User: The target is a bacterial dinitrogenase iron-molybdenum cofactor biosynthesis protein.

Target sequence: MSIMKVAISVTKAGNDATLEMRFGRCPYFAVYDSDTQAYEWFENSGIKAASGAGTGASQALLDRGVEVVISGQFGPKAAQILNSAKVKMLLAPADLPLAETIAKWQAGNLKEYAIQRY

Starting minibinder: SIMKEFYEDRKEFKKALKHAPKEVRKEFEKEFEKVYKELEKVGFKDEKKQMKLLLKFDDIWDDLYYYIAANQ

Here is the predicted structure of the unmutated complex.
């Protein structure tokens, strides 16, 4: 019933990936399907774009039906896009192994990101 | 309009700059000014280029937030 596709910003493809701090600047995304317990991996094409990295990353996740995103930090424009699409944004420490990140999410042990105002 | 949104976003960007050390602020301001000069040159003449420049601003703004988070 709580079918979730969860995206994680990661340093590389593969099960030995670790969390990448910057949502829009990560080299890869891992997409965990909580129903099948399988991962899908794809390159963040926005990292090579001349502009719009956060926007491009956000759209790529929305196109894949992602409902939750885990990263070390979100930029304000990417956060606006994800929030408008009702995608939950969660924070995890940089360099946390992928498996531990998912375990923390499953345990409800990740804090929700709120757009920072100054 | 998209330019009205940009000017409001610029205000938030400038507020966030105060949370970076002076030398880092100078680097972010330098990158912002490059984009802003090009925006002024383009004006309403080329909507595709205007959008590309606004997306470059968005990248600069996001990167500032990544910097602040990593150094707080």
């Amino acid at each position: 019933m709580s079918i979730m596709k969860v995206a994680i910003s990661v340093t590389k493809a593969g099960n030995d990936a670790t969390l990448e701090m910057r949502f829009g600047r990560c080299p890869y995304f891992a997409v965990y399907d909580s129903d099948t317990q399988a991962y899908e991996w794809f390159e963040n094409s926005g990292i090579k774009a001349a502009s719009g990295a956060g926007t491009g990353a956000s759209q790529a996740l929305l196109d894949r039906g992602v409902e939750v995103v885990i990263s070390g930090q979100f930029g304000p424009k990417a956060a606006q896009i994800l929030n408008s699409a009702k995608v939950k944004m969660l924070l995890a420490p940089a360099d946390l192994p992928l498996a531990e990140t998912i375990a923390k999410w499953q345990a409800g042990n990740l804090k929700e990101y709120a757009i920072q105002r100054y | 309009s998209i330019m009205k949104e940009f000017y409001e976003d610029r205000k938030e960007f400038k507020k966030a700059l105060k949370h970076a050390p002076k030398e880092v602020r100078k680097e972010f301001e330098k990158e912002f000014e490059k984009v802003y000069k090009e925006l002024e040159k383009v004006g309403f003449k080329d909507e595709k280029k205007q959008m590309k420049l606004l997306l470059k601003f968005d990248d600069i703004w996001d990167d500032l937030y990544y910097y602040i988070a990593a150094n707080q």

All structures and effects on binding here are a prediction model's judgments, not measurements. What does D62P do to the binder?

Model: Computed binding goes down sharply. D62, in binder helix 3, rests against target G75 and hydrogen-bonds to the backbone of target K77. Proline lies against target Q73, F74 and G75 but loses that bond, while binder L55 and D59 lose contact with target S51. Proline probably distorts the helix, since it has no amide hydrogen to donate. The starting design remains the incumbent.

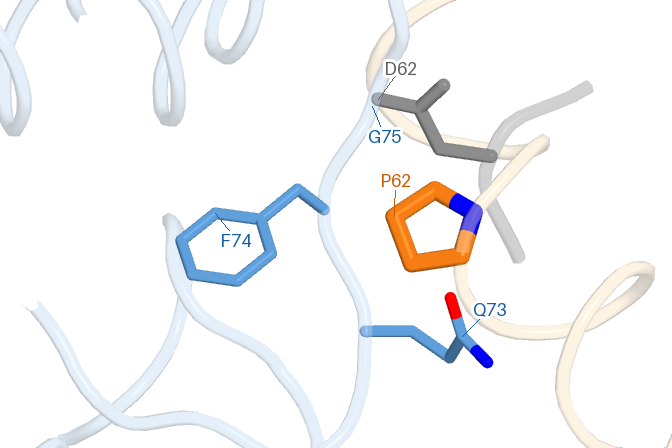
D62P with the old binder laid onto the new pose, showing the old side chain in gray, the new in orange, and target Q73, F74 and G75 in blue. Each close-up shows one of several predicted models, with close polar atoms joined by dashes; the description keeps to bonds found in a majority of the models.

User: What about E12H, in helix 1?

Model: The calculation favors it, and this mutant becomes the incumbent. E12 only grazes target Y118, whereas histidine sits against target R117 and hydrogen-bonds to its backbone. Elsewhere, binder E5 gains a hydrogen bond to target Q80, and binder W61 reaches target K77. A better hold on the target's C-terminal tail plausibly explains the gain.

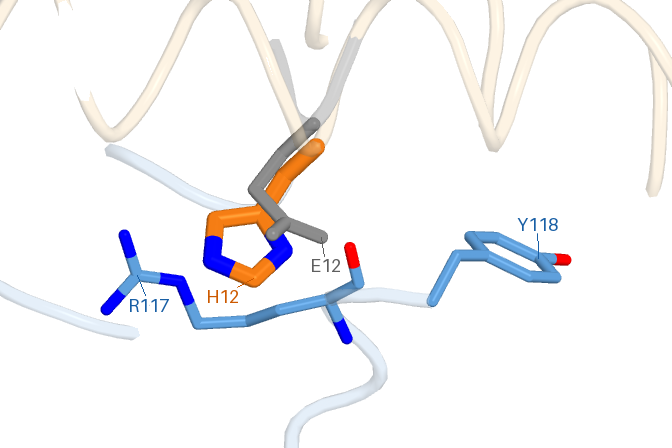
E12H beside target R117 and Y118.

User: With H12 in place, how does E5Y fare?

Model: Computed binding goes down, so E5 stays. The glutamate forms a salt bridge with target K77 and a hydrogen bond with target Q80, while tyrosine finds no lasting partner. The likely cost is the negative charge that complements the lysine.

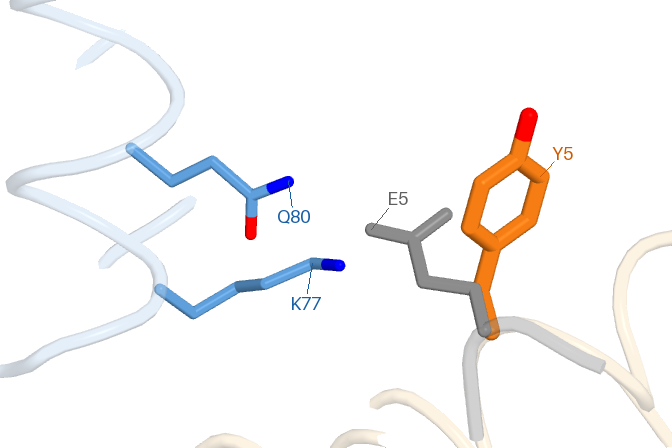
E5Y with target K77 and Q80.

User: What happens with K4L, D58N and D62A together?

Model: Computed binding goes up, and all three changes pass into the new incumbent. Binder position 4 has no stable contact with the target before or after, and N58 leans on target K77 as D58 did. A62 gives up the aspartate's bond to the K77 backbone and just brushes target G75 and P76, while binder Y65 gains contact with target Q73. A small, helix-friendly alanine may fit here without the cost of burying a charge, but no single change can be given the credit.

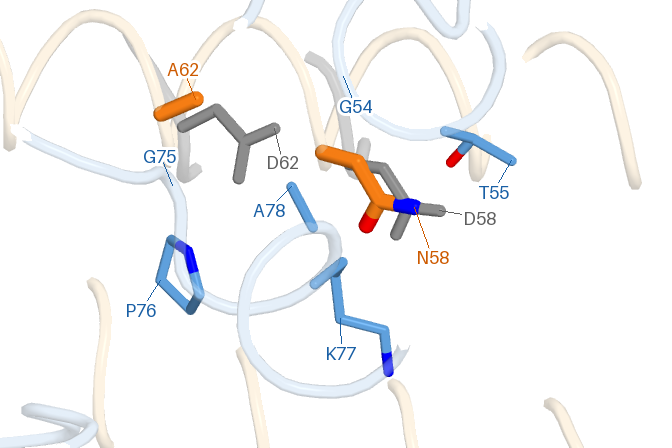
D62A and D58N near target G54, T55, G75, P76 and K77.

User: And A62K on that design?

Model: It is strongly disfavored by the calculation. Alanine lies close to target G75 and P76, but with lysine the binder cannot be placed reliably, so there are no new contacts to read. A long, positive side chain may be too large for this spot, and could be repelled by target R25 nearby.

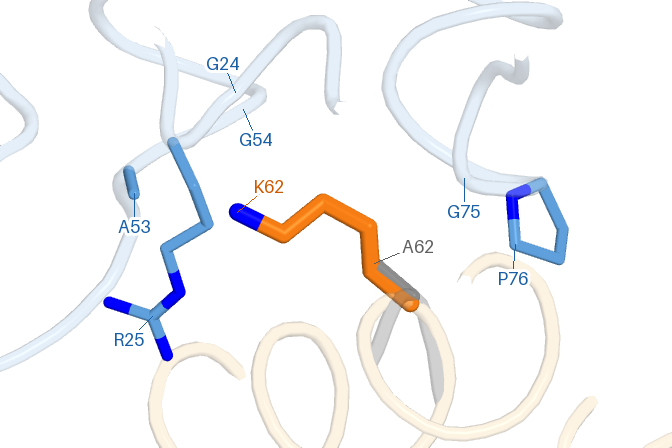
A62K laid onto the earlier design's pose, with target R25, A53, G54, G75 and P76.

User: How about combining L55F, Y65N and A69I?

Model: Computed binding falls steeply, and the incumbent stands. There, binder L55 touches target S51 and G52, and binder A69 meets target Q73. Binder Y65 lies against target Q73, P76, Q116 and Y118, with a hydrogen bond to the Q116 backbone. The mutant yields no trustworthy arrangement of the complex. Losing the well-connected tyrosine is a plausible cause, though the added bulk at 55 or 69 could also interfere.

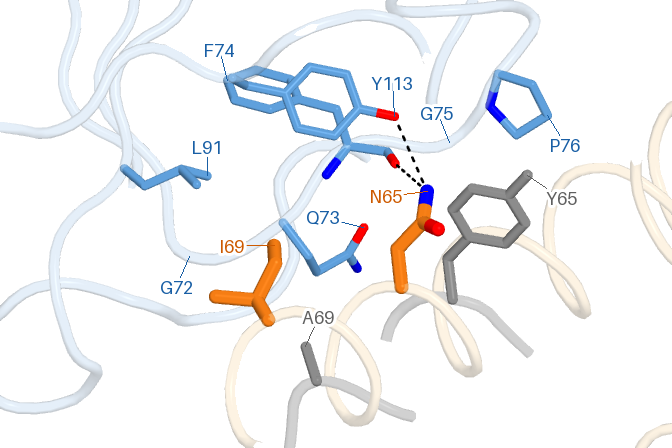
Y65N and A69I with target Q73, F74, P76, L91 and Y113.

User: Does Q72R, at the binder's C-terminus, matter?

Model: Computed binding is about the same, and the change is not kept. Glutamine makes no persistent contact, and arginine only skims target Y118, apparently too lightly to count.

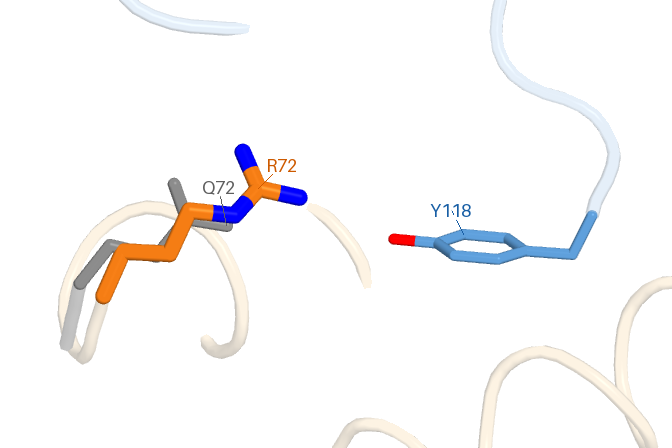
Q72R beside target Y118.

User: What about N71H, next door?

Model: The calculation has no real preference, so N71 remains. At this end of binder helix 3, neither asparagine nor histidine engages the target steadily.

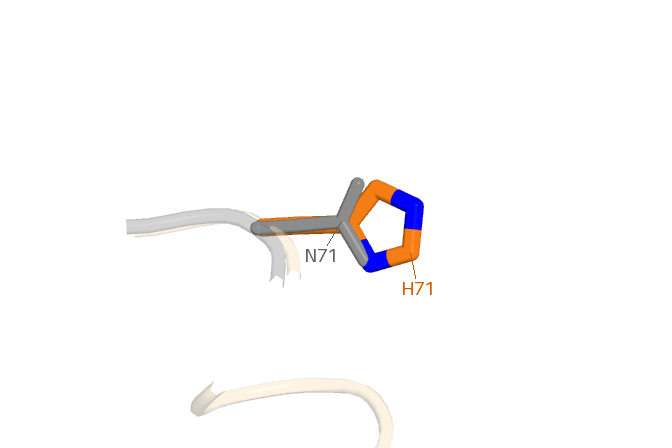
N71H, with no target residue close enough to draw.

User: And K14L?

Model: Computed binding holds roughly level, leaving the incumbent as it is. Although binder K15 touches the target, position 14 has no regular partner as lysine or leucine, which may be why removing its charge matters little.

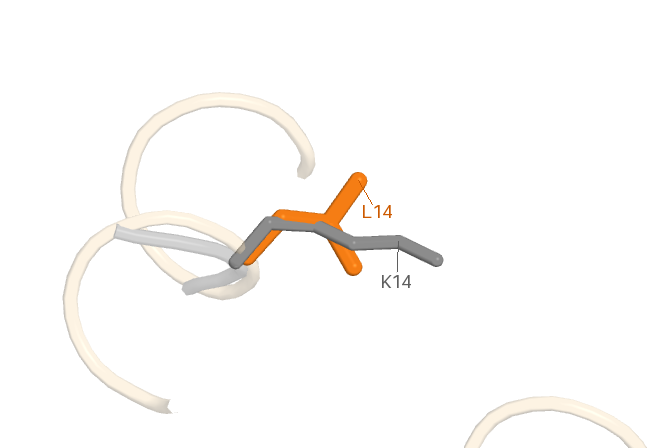
K14L, with no target residue in drawing range.

User: What comes of M3P, V42A and W61M together?

Model: The calculation heavily disfavors this mutant, and it is dropped. Binder M3 and V42 have no settled target contacts in the incumbent, while binder W61 covers target P76 and K77. The mutant's placement is too uncertain to interpret. Methionine may be a poor substitute for the broad tryptophan ring, but proline in helix 1 or a smaller side chain in helix 2 could also unsettle the fold.

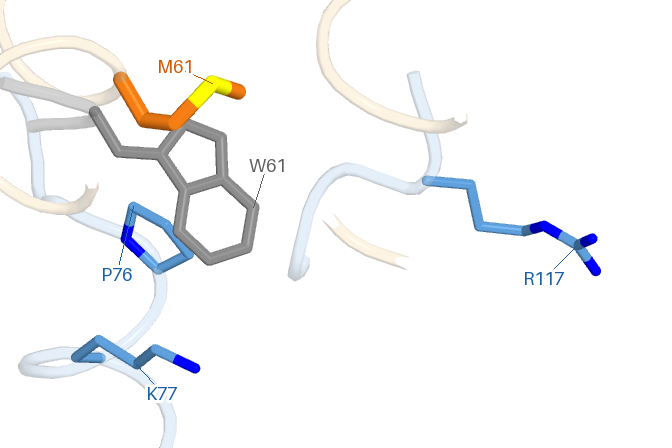
W61M with target P76, K77 and R117.

User: How does a mutant with A16G, A62Q and Y65M do?

Model: Computed binding drops a long way, so none of these is kept. Binder A16 rests on target Y118, which glycine hardly reaches. Q62 presses on target G75, where alanine made only light contact. M65 still meets target P76 and Y118, but loses the tyrosine's contacts with Q73 and Q116, including the backbone hydrogen bond. Crowding at 62 and the missing ring and hydroxyl at 65 are both reasonable suspects, though this mutant cannot separate the three changes.

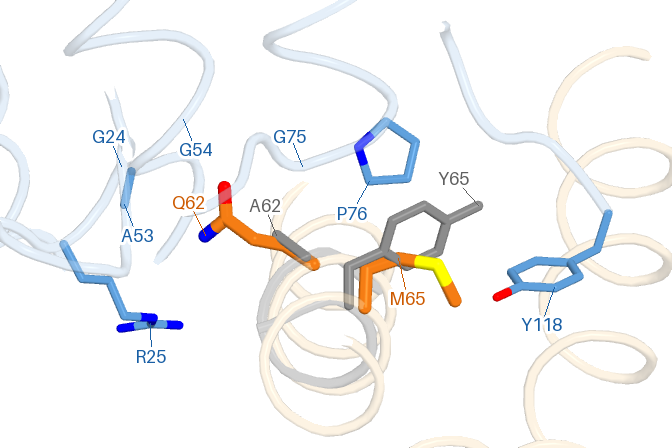
Y65M and A62Q with target R25, A53, G75, P76 and Y118.

User: What does D59L do?

Model: It is disfavored by the calculation, and D59 stays. The aspartate touches target S51 and hydrogen-bonds to the backbone of G52 and A53. A leucine side chain cannot make such bonds and lies against target R25 instead. Binder Y66 also loses contact with R25, and binder Y65 with target Q73. This glycine-rich stretch of the target seems to suit a hydrogen-bond acceptor better than a hydrocarbon.

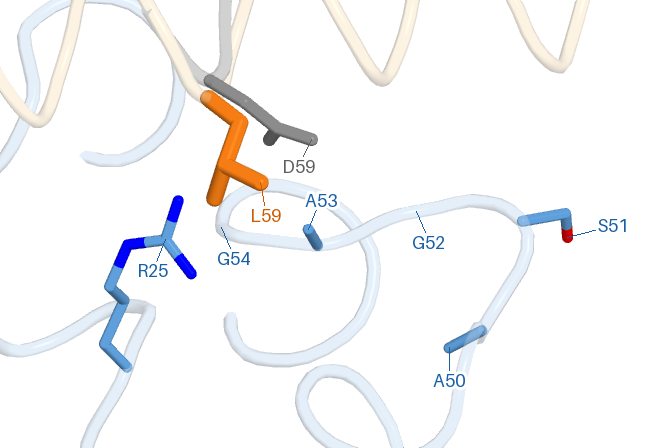
D59L with target R25, S51, G52 and A53.

User: And L39F, in helix 2?

Model: Computed binding scarcely moves, and L39 is retained. Neither side chain has a consistent contact with the target, and the binder appears to tolerate the larger ring.

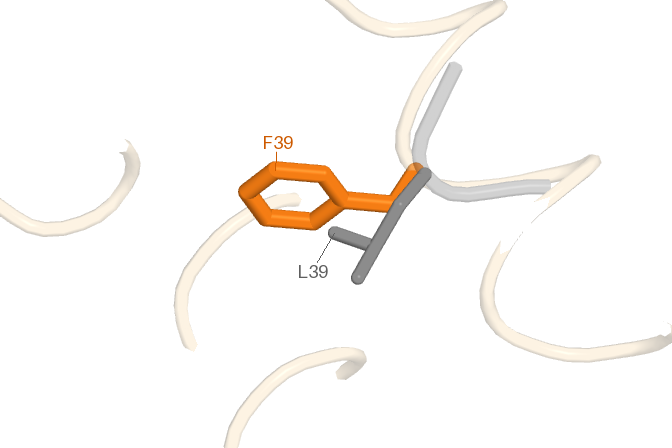
L39F, with no target residue near enough to show.

User: What about A16G by itself?

Model: The calculation rates it about even with the incumbent, which keeps A16. Contact with target Y118 again fades when the methyl group goes, so that contact looks dispensable. This suggests that the large loss with A16G, A62Q and Y65M comes mainly from one or both of the helix 3 changes.

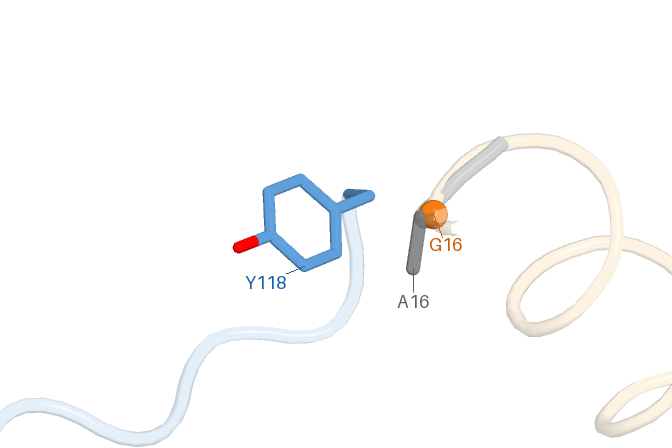
A16G beside target Y118.

User: How does K15R compare?

Model: Computed binding is essentially unchanged, so K15 stays. Both side chains lie against target Y118, and arginine adds a hydrogen bond to its backbone. The contacts do not explain why that bond brings no gain.

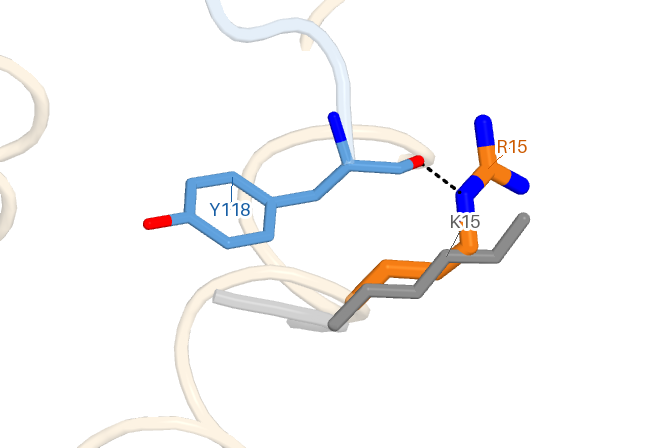
K15R beside target Y118.

User: What happens with N58Q, W61F and A69E?

Model: Computed binding goes down by a wide margin, and the incumbent holds. Binder Q58 keeps the contact with target K77, but F61 touches only target P76, where tryptophan also reached K77. E69 retains target Q73 and adds M21, which binder Y66 now touches too. Meanwhile, binder H12 loses its hydrogen bond to target R117, and binder Y65 loses target Q73. The smaller ring at 61, or a charge at 69 beside a nonpolar methionine, may shift how the binder sits, but neither is tested alone.

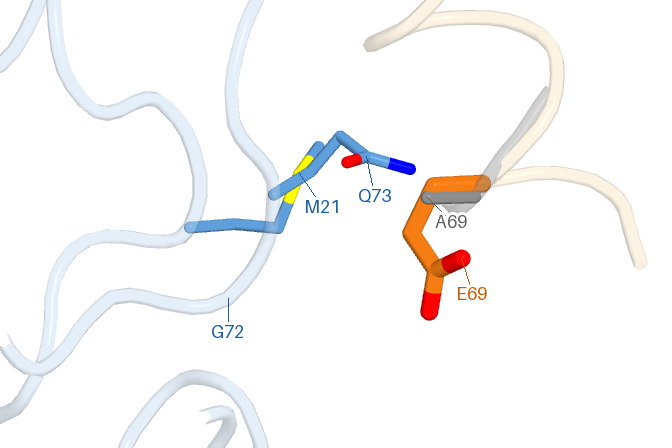
A69E with target M21, G72 and Q73.

User: Which design is best overall, and what does this target want from a binder?

Model: The best carries K4L, E12H, D58N and D62A, and its computed binding is far above that of the start.

Final sequence: SIMLEFYEDRKHFKKALKHAPKEVRKEFEKEFEKVYKELEKVGFKDEKKQMKLLLKFNDIWADLYYYIAANQ

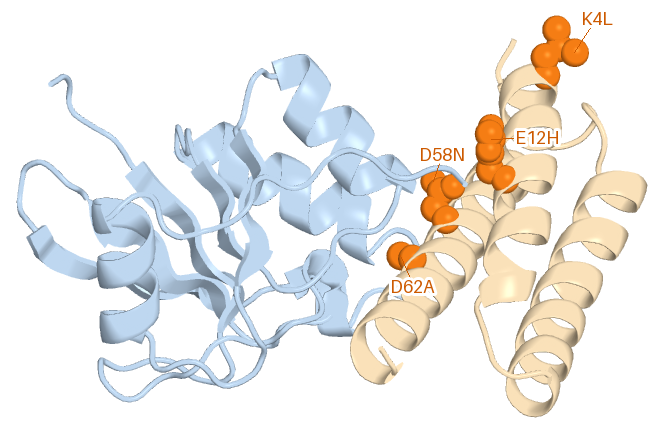
The final complex, with the target in pale blue, the binder in pale orange and side chains that differ from the start as orange spheres.

The predictions favor a binder whose helix 3 lays large aromatic side chains across target Q73 to K77. Binder W61 covers target P76 and K77, and binder Y65 spans target Q73, P76 and Y118 while bonding to the Q116 backbone. Every mutant replacing either is strongly disfavored, though always alongside other changes. Binder Y66, never varied, lies against target R22, R25, Q73 and F74 and bonds to the G24 backbone. Between these rings, position 62 appears to need a small, helix-compatible residue such as alanine.

Around that center, the calculation favors specific polar partners: aspartate at 59 for the backbone of target G52 and A53, glutamate at 5 for target K77, and histidine at 12 for target R117. Binder D9 also forms salt bridges with target K77 and R117, as does binder D63 with target R25, although neither is tested.

The single changes tried at binder positions 14, 15, 16, 39, 71 and 72 make little predicted difference. What the predictions argue against is proline or lysine at 62, hydrophobic or aromatic replacements for the acids at 5 and 59, and, less certainly, smaller side chains at 61 and 65.